Substitutions in a nanobody against an archaeal DNA polymerase subunit beta

A tryptophan on a helix of the target, an archaeal DNA polymerase subunit beta, offers a broad aromatic face to the nanobody studied here. Beside that helix lies a strand with backbone groups available for hydrogen bonding. All structures and binding outcomes below are computed predictions, and none has been tested in an assay.

Target sequence: MVRRETLRKNFAFLEDRVLGILLYGSRVHESITSRSDNDICIVIGRRDPSLMQEIYEAVWRTIDVRGLNLDVKVFEELPLHIQVSIIHHHELLLSKNTSDLYEYFYMYRKRWKDQKHRQKLSKEEKQRLLRK

Starting nanobody: QVQLQESGGGLVQAGGSLRLSCAASGTIGRLAKMGWYRQAPGKERELVAGITDGGIKPYADSVKSRFTISRDNAKNTVYLQMNSLKPEDTAVYYCAANHEGSLTFQYWGQGTQVTVSS

Numbering is sequential along each chain and follows no antibody scheme. Initially, the binder's K33, L47, T52, P58 and F105 surround the target's W60, while CDR3 residues 102 to 104 lie along target residues L70 to V74. Each mutant is compared with the baseline, the best design so far. All substitutions are in the binder.

The first mutant, Q106R, replaces a CDR3 glutamine that grazes the target's R35 and D71. With it in place, the binder is predicted to match the baseline, which stays unchanged. The arginine finds no lasting partner, so its charge seems to go unused.

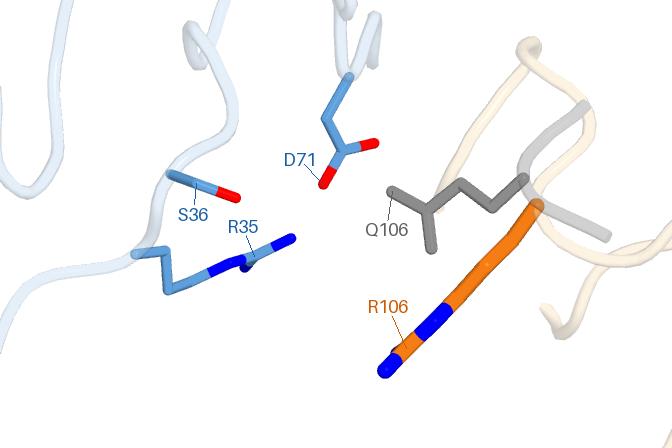
Q106R near target R35, S36 and D71, with the old side chain gray, the new one orange and target residues blue. In every panel, a dashed line is a polar contact in that particular model; some don't hold up in repeat predictions, and the text doesn't count them.

K33N shortens a CDR1 lysine that rests against the target's Y56 and W60. Predicted binding improves, and this becomes the baseline. The asparagine keeps the W60 contact, while the binder's T52 now reaches Y56. A compact, neutral side chain may leave more room around the two rings.

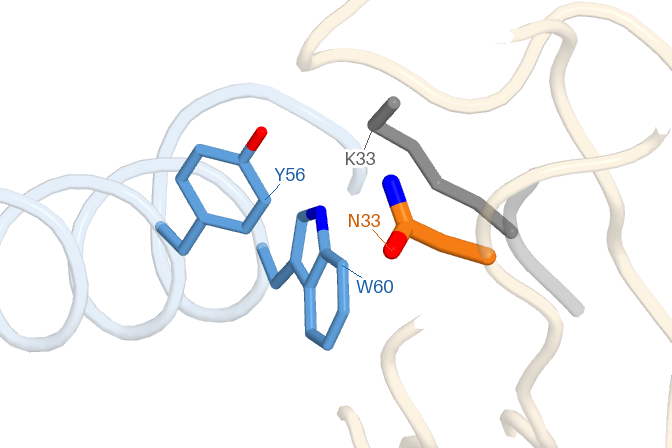
K33N with target Y56 and W60.

N33V puts valine in place of that asparagine beside the target's W60. According to the prediction, the binder becomes far worse at holding the target, and N33 stays. No reliable complex emerges. Small size is apparently insufficient, and valine's branching or lack of polar groups may be at fault.

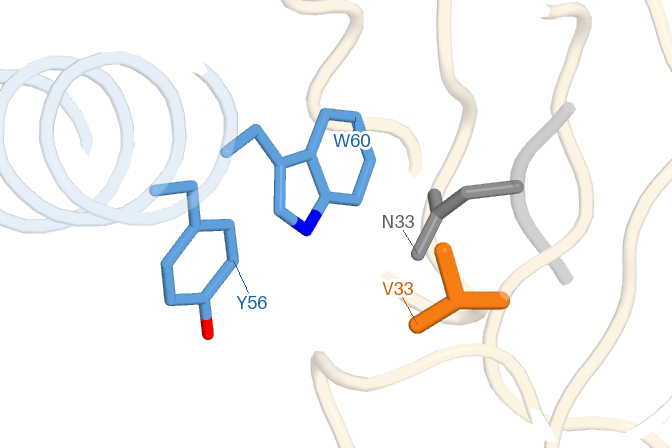
N33V with target Y56 and W60.

The next mutant combines N33D, Y59V and F105P. The binder's N33 and F105 both touch W60, and the backbones of Y59 (CDR2) and F105 (CDR3) hydrogen-bond to the target's R61 and D64, respectively. The mutant appears to fall far below the baseline and is discarded. Its placement is uncertain. Proline lacks both an aromatic ring and a backbone NH, but the other substitutions could equally be responsible.

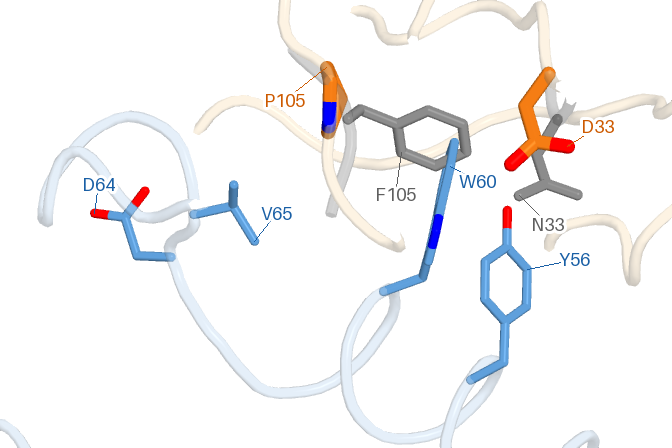
F105P and N33D with target Y56, W60, D64 and V65.

I51V trims a CDR2 residue that only brushes the target's W60. The computed verdict is essentially no change, so I51 remains. Valine is just as peripheral, suggesting that the missing carbon contributes little.

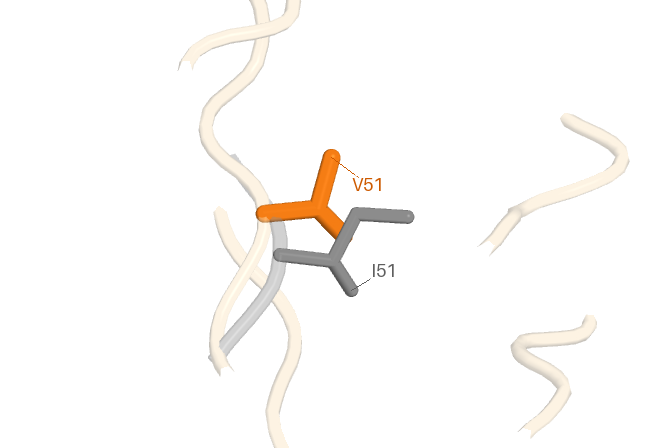
I51V, with no target residue close enough to draw.

Y59F, G101S and L103D are introduced together. Y59 bonds to R61 through its backbone, and in CDR3 G101 skims the target's K73, V74 and L78. L103 nestles among the target's Y56, V59, V72 and V74, with backbone hydrogen bonds to W60 and V72. Predicted binding is much weaker, and none is kept. The model finds no dependable arrangement. Burying aspartate in a hydrophobic pocket is a plausible cause, though this mutant does not isolate it.

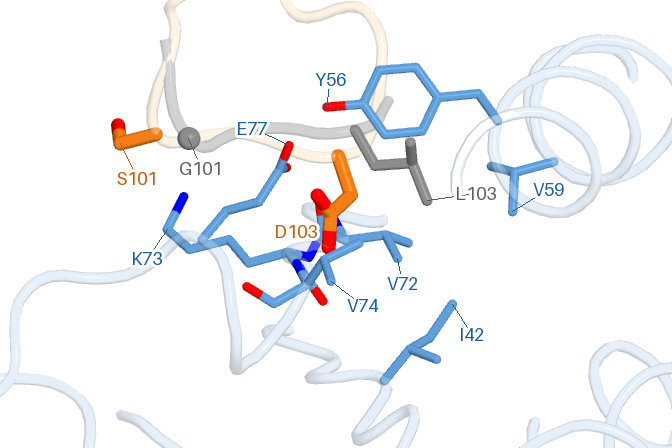
L103D and G101S laid onto the baseline pose, with target residues including Y56, V59, V72 and V74.

G101A adds a methyl group where glycine skims the target's K73, V74 and L78. The binder is expected to perform about as well as the baseline, so glycine stays. Alanine also brushes the target's V72 and E77, but is probably too short to pack usefully.

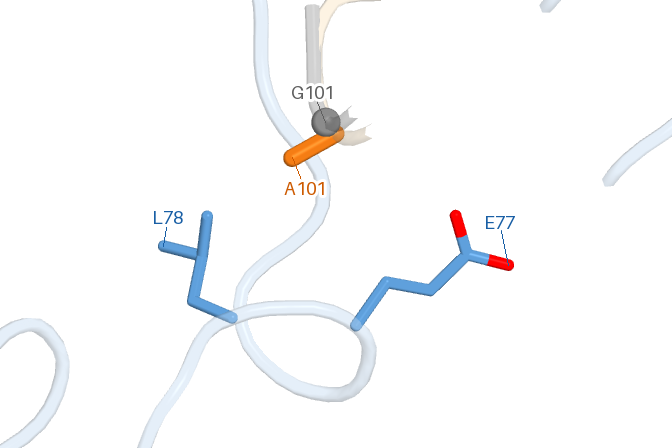
G101A with target E77 and L78.

G50T, Y59S and F105S alter a CDR2 glycine at the edge of W60, the tyrosine whose backbone bonds to R61, and the phenylalanine that meets W60 and D64. Modelled binding is severely impaired, and the set is dropped. No convincing complex forms. Losing the phenylalanine ring or crowding the tryptophan with threonine could explain this, but the effects cannot be separated.

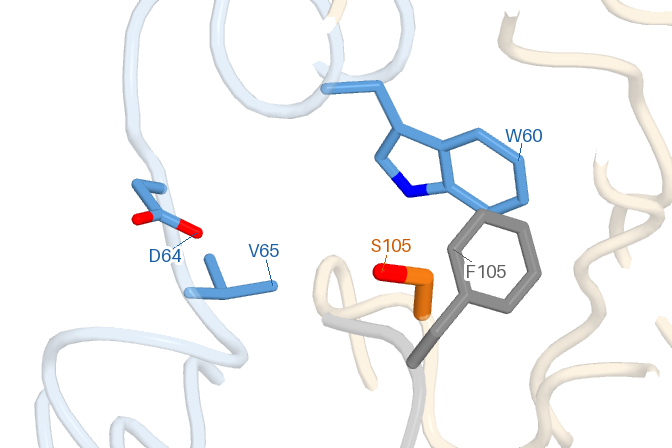
F105S with target W60, D64 and V65.

I56Q and Q106W replace a CDR2 isoleucine lying against the target's Q53 and the glutamine near its D71. The prediction makes the binder worse at holding the target, and neither is retained. The new glutamine still meets Q53 and the new tryptophan covers the target's S34, R35 and D71, but the binder's Y37 loses contact with D64. Added contact on this polar rim apparently need not help.

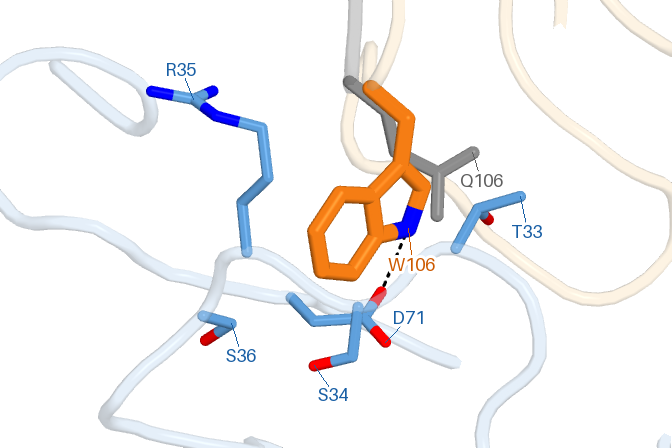
Q106W with target residues including S34, R35 and D71.

L103E changes only the leucine seated among the target's Y56, V59, V72 and V74. The binder is predicted to underperform the baseline by a wide margin, so leucine stays. The complex can no longer be placed with confidence. As with the aspartate-containing mutant, the likely cost is stripping water from a charge while giving up hydrophobic packing.

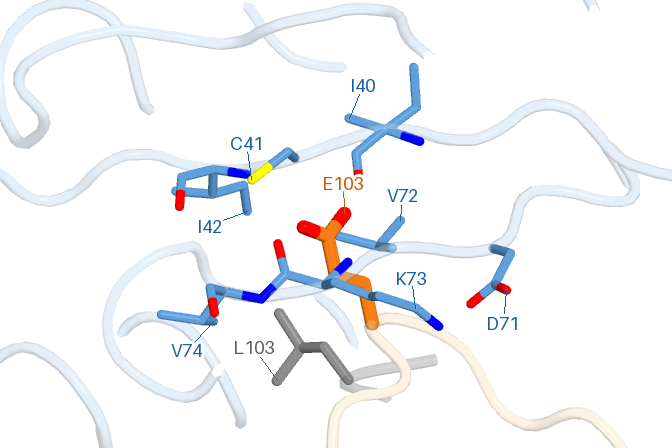
L103E laid onto the baseline pose, with target residues including I42, V72 and V74.

G101V places a branched side chain where glycine barely reaches the target's K73, V74 and L78. The computed verdict is impairment, and glycine remains. Valine packs against the target's E77 and L78, but the binder's Y37 loses its hydrogen bond to the W60 backbone and its contact with D64. Bulk close to the loop backbone may shift the whole binder.

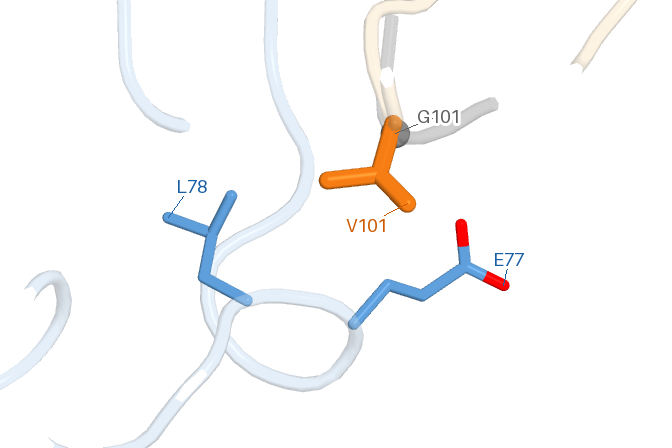
G101V with target E77 and L78.

P58E and F105R put charges in place of two residues flanking W60, the CDR2 proline also touching the target's E57 and the phenylalanine bonding to D64. Predicted hold on the target deteriorates sharply, and both are rejected. No trustworthy pose remains. Repulsion from E57 and the loss of nonpolar cover for W60 are both possible causes.

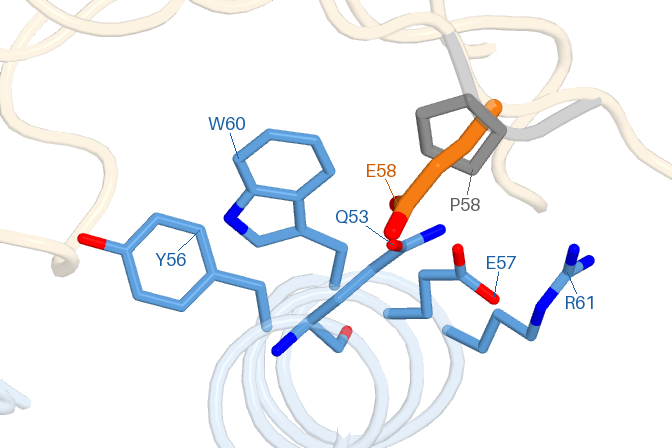
P58E laid onto the baseline pose, with target residues including E57, W60 and R61.

T52S and G101Y shrink a CDR2 threonine touching the target's Y56 and W60 and enlarge the glycine near its L78. The mutant appears to outbind the baseline and replaces it. Serine keeps only the Y56 contact, while tyrosine reaches the target's L78, P79 and I82. Its ring may exploit a hydrophobic patch that smaller residues cannot span, although the pair shares the credit here.

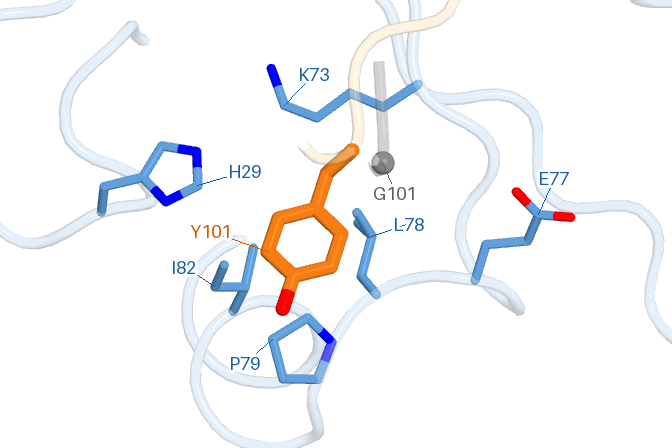
G101Y with target residues including L78, P79 and I82.

Y101S removes that ring from the target's L78, P79 and I82 while retaining S52. Binding is predicted to weaken, so tyrosine stays. Serine makes only glancing contacts and misses I82, supporting a contribution from the tyrosine itself.

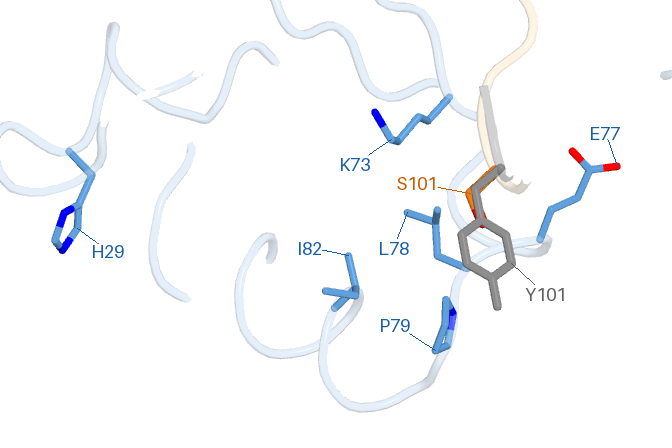
Y101S with target residues including L78, P79 and I82.

Q106R now enters the baseline carrying N33, S52 and Y101, where the glutamine grazes the target's D71. According to the prediction, the binder holds the target better, and the substitution is adopted. Arginine again lacks a steady partner, though the binder's Y101 gains contact with K73 and its T104 with L70. These contacts do not clearly explain why the outcome differs from before.

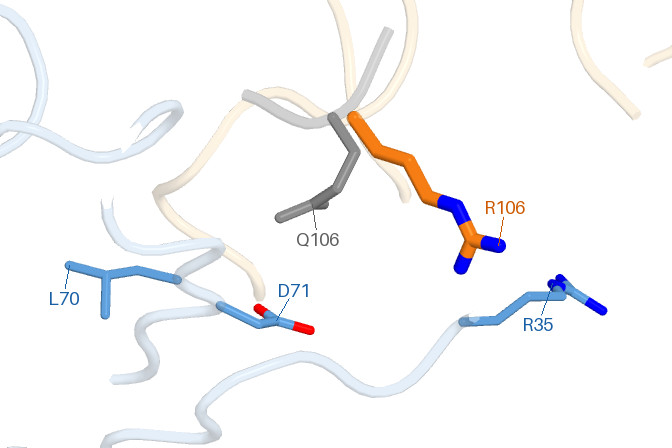
Q106R with target R35, L70 and D71.

N33F, S52M and T104L enlarge three small polar residues. N33 touches W60, S52 touches Y56, and T104 lies against the target's V65 and L70 to V72, hydrogen-bonding to the backbones of L70 and V72. The mutant is expected to bind far less well and is set aside. Its position is unresolved. Leucine cannot supply threonine's hydroxyl, and the other two may crowd the helix, but no single cause is established.

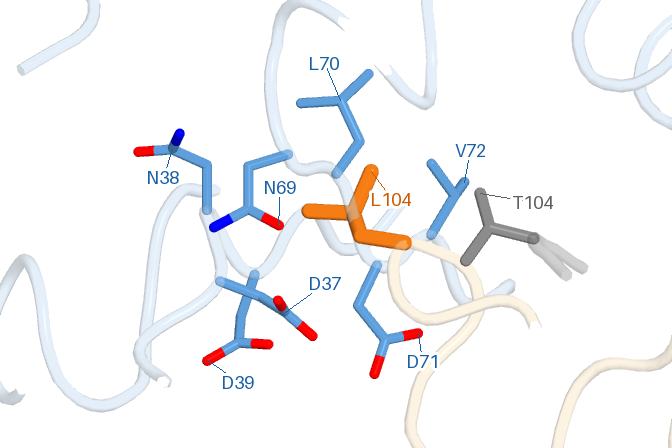
T104L laid onto the baseline pose, with target residues including L70, D71 and V72.

K57T, P58I and N98T change a CDR2 lysine and a CDR3 asparagine without stable target contacts, along with the proline against E57 and W60. The computed verdict is improvement, and all three are carried forward. The binder's I58 spans the target's Q53, E57, W60 and R61, while T57 brushes Q53 and T98 has no steady partner. R106 gains a hydrogen bond to the L70 backbone as T104 loses some packing. Broader coverage of the helix is a reasonable explanation, but isoleucine is not tested alone.

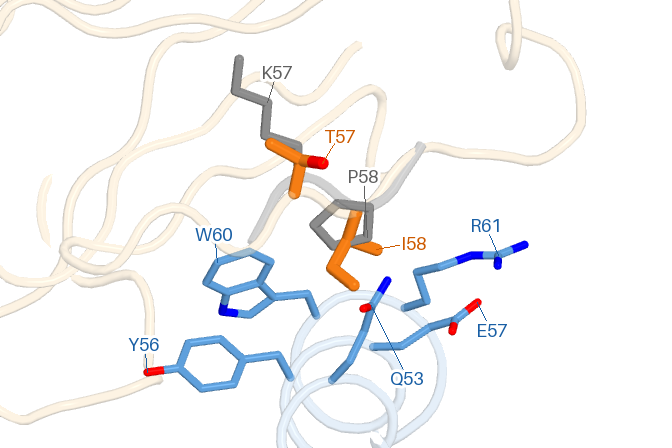
P58I and K57T with target Q53, Y56, E57, W60 and R61.

This mutant is the best overall, with a confidently modelled interface and predicted binding far better than at the start. It carries K33N, T52S, K57T, P58I, N98T, G101Y and Q106R.

Final nanobody: QVQLQESGGGLVQAGGSLRLSCAASGTIGRLANMGWYRQAPGKERELVAGISDGGITIYADSVKSRFTISRDNAKNTVYLQMNSLKPEDTAVYYCAATHEYSLTFRYWGQGTQVTVSS

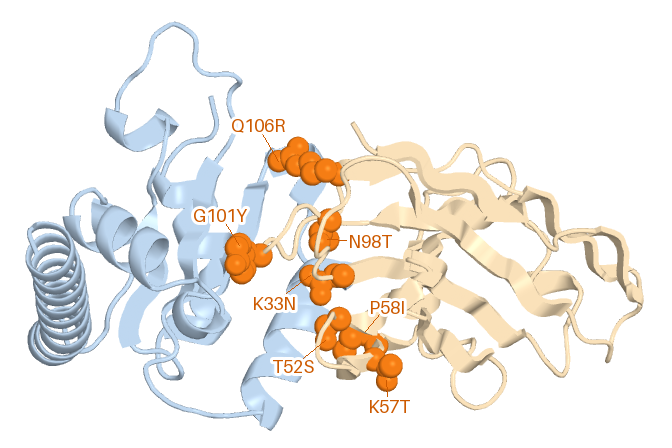
The final complex, with the target pale blue, the binder pale orange and side chains that differ from the start as orange spheres.

The predictions favor a binder that encloses the target's W60 with nonpolar side chains, here L47, I58 and F105, with asparagine at position 33 and a hydrogen bond from Y37 to the tryptophan's backbone. In CDR3 they favor leucine at 103 for the pocket formed by the target's Y56, V59, V72 and V74, and tyrosine at 101 for its L78, P79 and I82. The preferred design also keeps small hydroxyl residues at 102 and 104 to bond with the target strand. Salt bridges join binder D61 to target R61 and binder R106 to target D37, although the benefit of R106 depends on the surrounding sequence. The clearest things to avoid are a negative charge at 103 and valine at 33 or 101. Replacing F105 or T104 also looks risky, though that evidence comes only from combined substitutions.